Nanobody substitutions against a Lactobacillales enzyme

The target is a putative secondary thiamine-phosphate synthase enzyme from Lactobacillales.

Target sequence: MELYKQKFEVETLASQVSYHDITAQIRQAVSESEIREGLITVLTAHTTCSIFLEEYAHDKNEEGEDFLQADLNRVLDHIIPPHKASYQYQYPGPKHLEAVRTWSNPQDYLPHDSIEDLFNGDGHLRASLIGNHVAIDLSNGKLGLGKTGYVYFVDFDQTRERKRTYQVTIIGNR

Starting nanobody, numbered sequentially along the chain: QVQLVESGGGLVQVGGSLRLSCVVSGSLFAHAPVGWYRQAPGKRREMVADIKFDGGTDYAGSVKGRFTISRDNAKKTSYLQMNNVKPEDTGVYYCRLDANNAYWGQGTQVTVSS

Modelled complex:
């Protein structure tokens, strides 16, 4: 039984939810691991980000968004509205704001030193609902994604451009 | 550190043929789709063709039957064979590697003369 780990970076967008097809990176990690039978996990520790399996929808709207991604955003906007005003969510509170001010890099989270910089409660809730990982079967060197499955990393935090990380972990036999 | 370099552009007569190449650095090439896009002056960049890591292809209606996309994973190269070219095929042609971020080349000019 062998263990292979590889971390990847993805650049995400400000002012919009960004979806990133990470399937190629997972295939690259499998190829480099030389593991052919086992389990793949893909995880992120960013609390406003999710990882999930979905079909590639082929069609895009006029803004260039995949139809399923646009539909997911619309449904999520309905049940977890974008965080724009203090009345919408109890988060963030004054204790959280004070804590962030004491972190080693407060400018990364409070570029304007204001509570509105932390208006990403929708991102936190959406990520909690969808989850931060997938598990993928590995058989005969191939990802168990079916005929139409792709793996997406999504950043629900719209407050600024971010560099995010995710980890591919592969456990199995050659 | 993915870099894409297009080549093979130039002047071609109506009805002629031209082959574009895109060389991609790094091992990600073998695992990601490659696309070719074009942009005429004053117009939006549009998809021309793409090819998946396993060889599956898709084409814009305006080029179907005239253009052929291919890939050579050993050479980390995608090709766009342009046959029976028309004046509307004039533009800058870009290749794209579609992974967790899109990676673009700087483009190669194709000019179709009458």
């Amino acid at each position: 039984m062998e263990l292979y780990k590889q971390k990847f970076e993805v650049e995400t967008l400000a002012s919009q939810v960004s979806y990133h097809d990470i399937t190629a990176q997972i295939r690259q990690a499998v190829s480099e691991s030389e593991i052919r039978e086992g389990l793949i996990t893909v995880l992120t520790a960013h609390t406003t980000c999710s990882i999930f399996l979905e079909e590639y929808a082929h069609d895009k709207n006029e803004e260039g968004e995949d139809f399923l991604q646009a539909d997911l955003n619309r449904v999520l906007d309905h049940i977890i509205p974008p965080h724009k005003a203090s009345y919408q969510y109890q988060y963030p509170g004054p204790k959280h704001l004070e804590a962030v001010r004491t972190w080693s890099n407060p400018q990364d989270y409070l570029p304007h030193d204001s509570i509105e910089d932390l208006f990403n409660g929708d991102g936190h809730l959406r990520a909690s609902l969808i989850g931060n990982h997938v598990a993928i079967d590995l058989s005969n060197g191939k990802l168990g994604l079916g005929k139409t499955g792709y793996v997406y990393f999504v950043d629900f935090d719209q407050t600024r451009e971010r560099k995010r990380t995710y980890q591919v972990t592969i456990i199995g036999n050659r | 550190q993915v870099q894409l370099v297009e080549s093979g552009g130039g002047l071609v007569q109506v009805g002629g043929s031209l082959r574009l190449s895109c060389v991609v650095s790094g091992s990600l090439f073998a695992h990601a789709p490659v696309g070719w896009y074009r942009q005429a002056p004053g117009k939006r960049r549009e998809m021309v063709a793409d090819i998946k890591f396993d060889g599956g292809t898709d084409y814009a209606g305006s080029v179907k039957g005239r253009f052929t996309i291919s890939r050579d994973n050993a050479k980390k190269t995608s090709y766009l064979q342009m046959n029976n070219v028309k004046p509307e095929d004039t533009g800058v042609y870009y290749c794209r590697l579609d992974a967790n971020n899109a990676y673009w080349g700087q483009g190669t000019q194709v000019t179709v003369s009458s």

Every structure and effect on binding here is a computational prediction, not a measurement.

Would one expect A32->E + F53->L to weaken binding? Binder A32 grazes target A24, and binder F53 rests against target R27. Yes, much weaker binding is expected, and the variant cannot be placed confidently on the target. Glutamate may be too large for alanine's spot beside the target helix.

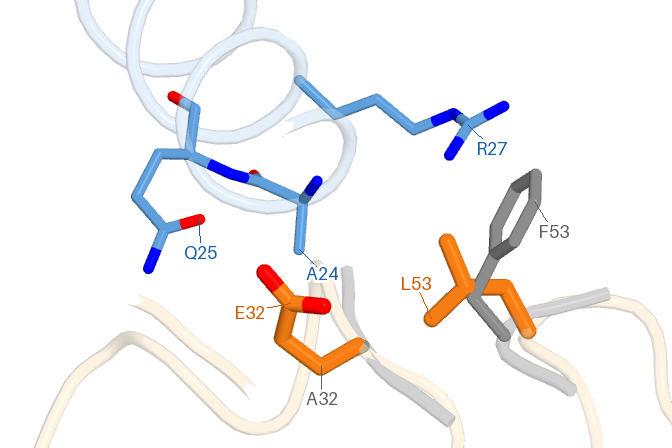
A32->E + F53->L overlaid on the earlier pose, with old side chains gray, new ones orange, and target A24, Q25 and R27 blue. These views use one predicted model apiece and draw its polar contacts as dashes; only those that persist from model to model count as bonds in the text.

Is binding preserved, improved or reduced by H31->Y + N100->P? Binder H31 lies against target A24, R27 and Q28, while binder N100 makes backbone hydrogen bonds to target H20, D21 and Q25. Predicted binding is sharply reduced, with no reliable placement. Proline lacks a backbone NH and may disrupt that bonding.

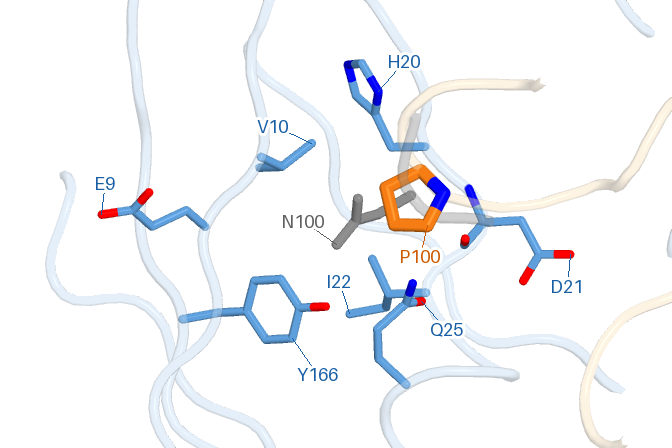
N100->P with target H20, D21 and Q25.

Is L28->R + F53->P an upgrade or a downgrade? Binder L28 sits on target A24, Q25 and Q28, and binder F53 on target R27. It is a large predicted downgrade, leaving the complex uncertain. Arginine may suit leucine's packing site poorly, or proline may distort CDR2.

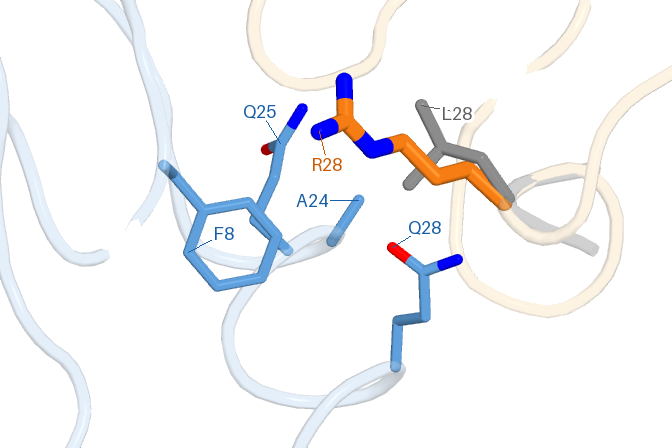
L28->R overlaid on the earlier pose, with target A24, Q25 and Q28.

How does F53->L + A99->P affect recognition? Binder F53 contacts target R27, and binder A99 skims target D21, A24 and Q25. Modelled recognition suffers badly, and no dependable arrangement emerges. Proline might bend CDR3 just before the binder's hydrogen-bonded N100.

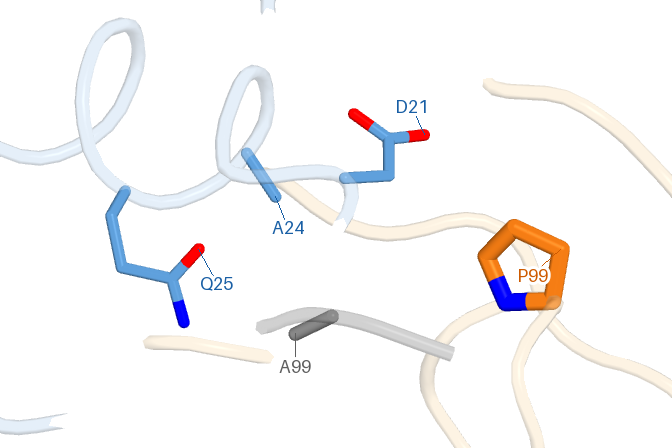
A99->P overlaid on the earlier pose, with target D21, A24 and Q25.

Would S27->G + L28->G tighten or loosen the grip? Binder S27 hydrogen-bonds to target Q28, and binder L28 leans on the same helix. The predicted grip loosens greatly, with no settled position. Two glycines remove both side chains and probably make CDR1 floppier.

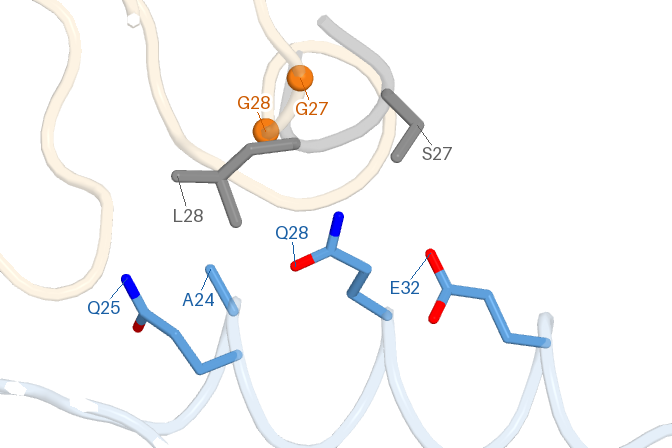
S27->G + L28->G overlaid on the earlier pose, with target A24, Q25 and Q28.

Should S27->M + A32->S bind less well than the best design so far, still the starting one? Binder S27 bonds to target Q28, and binder A32 brushes target A24. Yes, far weaker binding is anticipated, without a credible complex. Methionine cannot replace serine's hydroxyl, which may contribute.

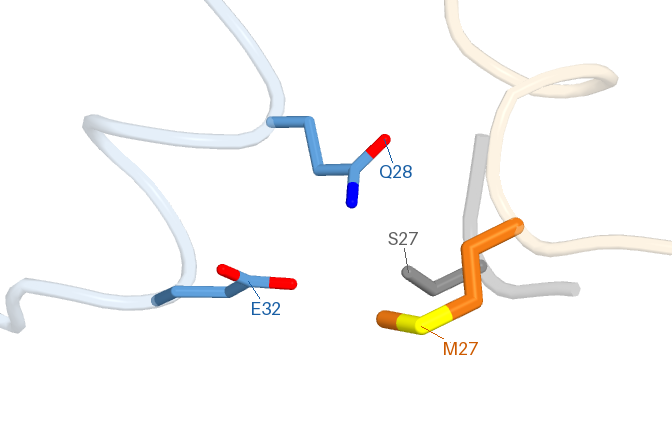
S27->M with target Q28 and E32.

Does H31->F + A102->G preserve, improve or reduce binding? Binder H31 covers target A24, R27 and Q28, while binder A102 has no consistent contact. Predicted binding improves, and both substitutions carry forward. Binder F31 keeps histidine's partners and adds target S31. Elsewhere, binder N100 loses contact with target V10 and its backbone bonds to target H20 and Q25, and binder R96 nears the similarly positive target K60. Better coverage of the helix by a nonpolar ring may outweigh those costs, though this step cannot separate the two substitutions.

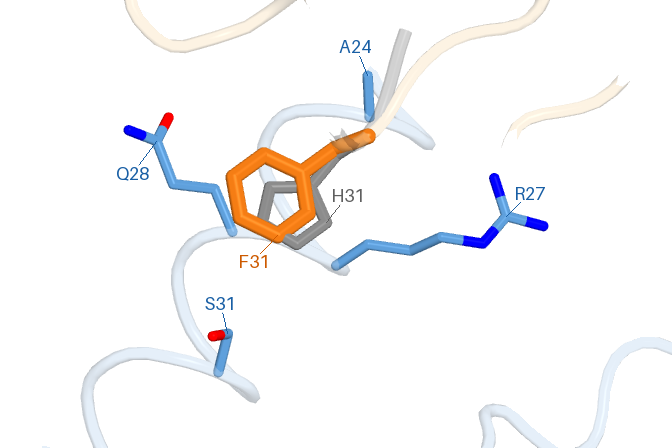
H31->F with target A24, R27, Q28 and S31.

Would L28->N + N100->Y be an upgrade or a downgrade? Binder L28 now touches target A24 and Q25, and binder N100 pairs backbone to backbone with target D21. The prediction is a steep downgrade with no trustworthy placement. Asparagine may be too polar at binder position 28, or tyrosine too bulky at 100.

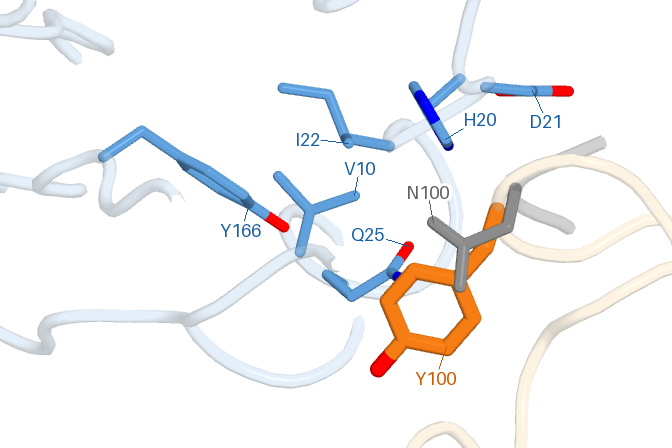
N100->Y overlaid on the earlier pose, with target H20, D21 and Q25.

What does F53->T + D98->N do to recognition? Binder F53 lies along target R27, and binder D98 only grazes target D21. Predicted recognition is essentially unchanged, and the pair is not kept. Binder T53 makes no lasting contact, while binder N98 still grazes target D21. The ring at binder position 53 therefore seems dispensable in this setting.

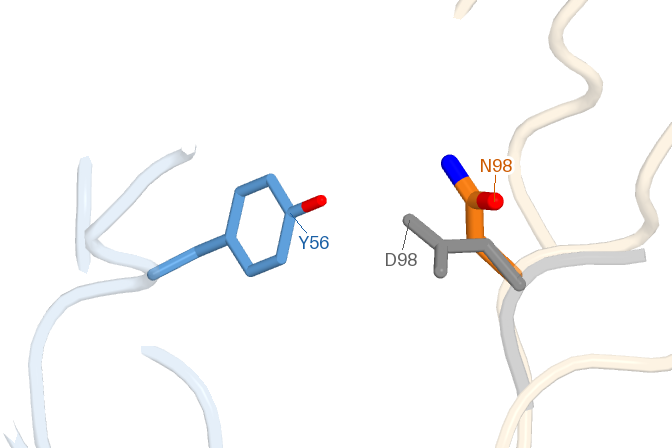
D98->N with target Y56.

Does the grip tighten or loosen with F31->H + N100->G? Binder F31 spans target A24, R27, Q28 and S31, and binder N100 bonds to the backbone of target D21. The modelled grip loosens greatly, and the binder's position becomes uncertain. Histidine may give up useful packing while glycine makes CDR3 more mobile.

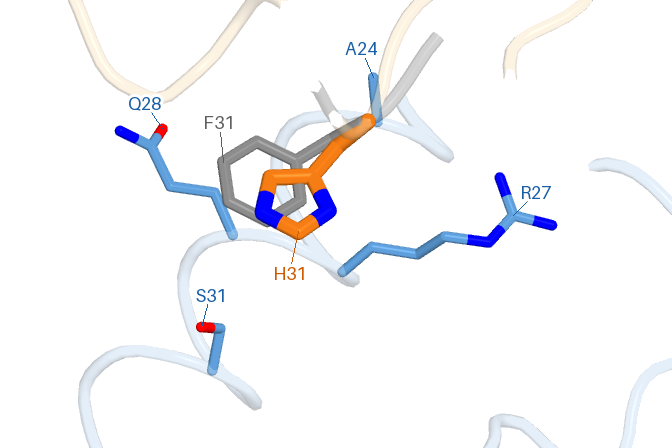
F31->H with target A24, R27, Q28 and S31.

Would one anticipate weaker binding from R96->W + A99->R? Binder R96 sits near the like charge of target K60, and binder A99 lightly meets target D21 and A24. Yes, much weaker binding is predicted, with no convincing complex. Any relief of repulsion may be outweighed by crowding from the new side chains.

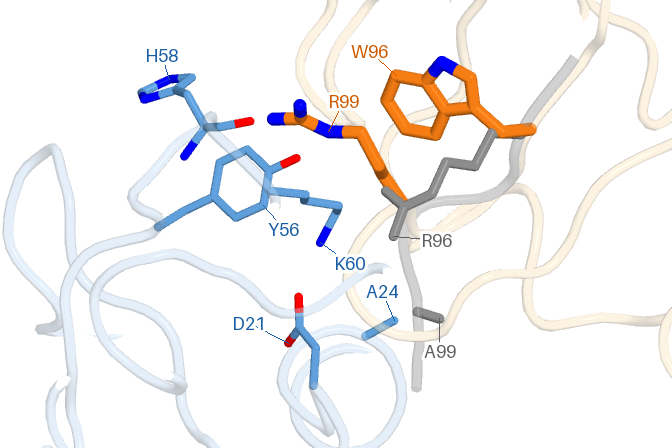
R96->W + A99->R overlaid on the earlier pose, with target D21, A24 and K60.

Is binding preserved, improved or reduced after P33->D + F53->W? Binder P33 has no regular partner, and binder F53 rests on target R27. Computed binding improves, and both substitutions join the best design so far. Binder D33 hydrogen-bonds to target Y150, and binder W53 stays against target R27. Hydrogen bonds also appear between the binder's F31 backbone and target R27, and between binder N100 and target Q25. A carboxylate suits tyrosine's hydroxyl, and a broad indole suits arginine, so either substitution could be responsible.

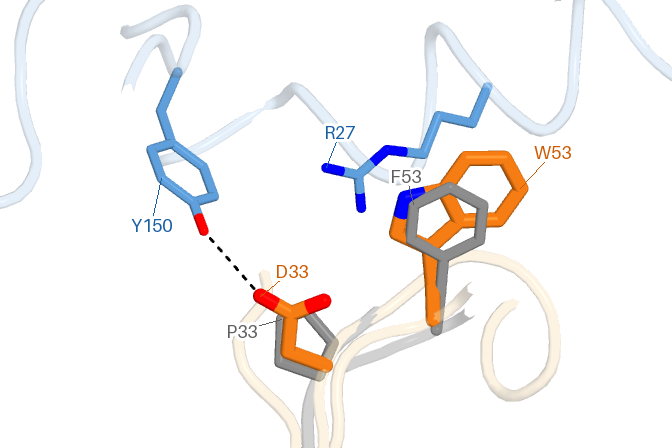
P33->D + F53->W with target R27 and Y150.

Is A32->V + A99->V an upgrade or a downgrade? Binder A32 just reaches target A24 and R27, and binder A99 just reaches target D21 and A24. A major downgrade is predicted, with no secure placement. These alanines may occupy gaps too narrow for branched side chains.

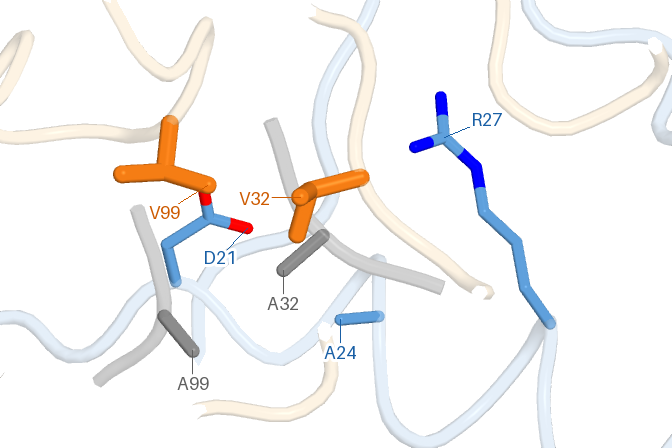
A32->V + A99->V with target D21, A24 and R27.

How does recognition respond to F31->Y + N100->G? Binder F31 covers target A24, R27, Q28 and S31, while binder N100 bonds to target D21 and Q25. Predicted recognition suffers. Binder Y31 keeps phenylalanine's contacts and adds a hydrogen bond to target S31. Binder G100 keeps the backbone bond to target D21 but loses the bond to target Q25, and binder N101 loses its bond to the backbone of target Y19. The CDR3 losses may outweigh the added bond, although tyrosine could carry its own cost.

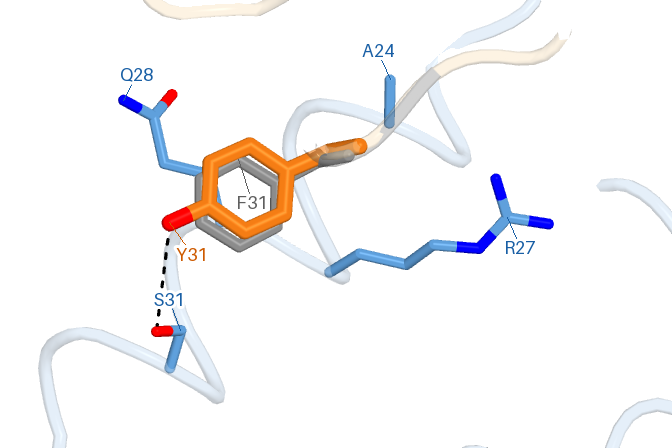
F31->Y with target A24, R27, Q28 and S31.

Would S27->Y + F31->M tighten or loosen the grip? Binder S27 bonds to target Q28, and binder F31 lies across that helix. A much looser grip is expected, and the complex is unresolved. Tyrosine may not fit serine's place, and flexible methionine may replace a flat ring poorly.

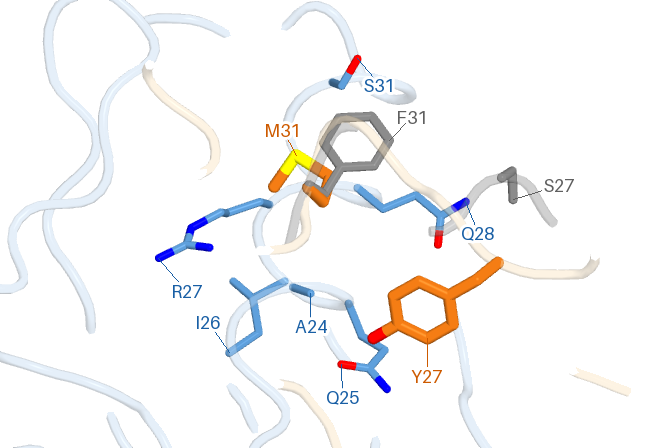
S27->Y + F31->M overlaid on the earlier pose, with target A24, R27, Q28 and S31.

Should S27->Y + D33->N bind less well than the best design so far? Binder S27 and D33 hydrogen-bond to target Q28 and Y150, respectively. Yes, far weaker binding is predicted, again without a reliable placement. S27->Y is a suspect shared with the previous step, but losing aspartate's charge may also matter.

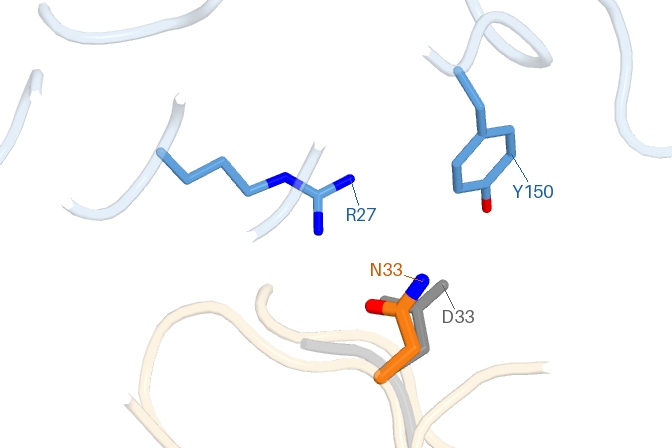
D33->N overlaid on the earlier pose, with target R27 and Y150.

The best design overall carries H31->F + P33->D + F53->W + A102->G. It is predicted to bind far better than the start, with moderate confidence in its interface.

Final sequence: QVQLVESGGGLVQVGGSLRLSCVVSGSLFAFADVGWYRQAPGKRREMVADIKWDGGTDYAGSVKGRFTISRDNAKKTSYLQMNNVKPEDTGVYYCRLDANNGYWGQGTQVTVSS

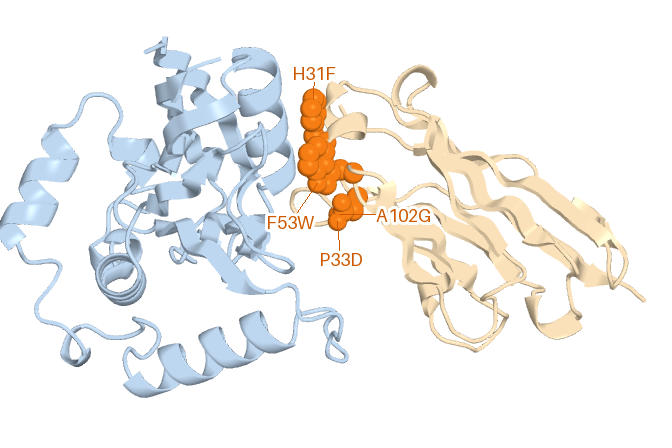
The final complex, with the target pale blue, the binder pale orange and side chains changed from the start as orange spheres.

The predictions favor a binder whose CDR1 covers the target helix from A24 to S31, with a small hydrogen-bonding serine at binder position 27, a nonpolar leucine at 28 and a phenylalanine ring at 31. They also favor binder D33 facing target Y150 together with binder W53 against target R27. In CDR3, they favor polar asparagines, with binder N100 bonding to target D21 and Q25, and binder N101 to target Y19 and H20.

They argue against enlarging binder A32 or A99, putting proline at binder positions 53, 99 or 100, and stripping binder positions 27, 28 or 100 down to glycine. Because every substitution is tested in a pair, each preference at a single position remains an inference.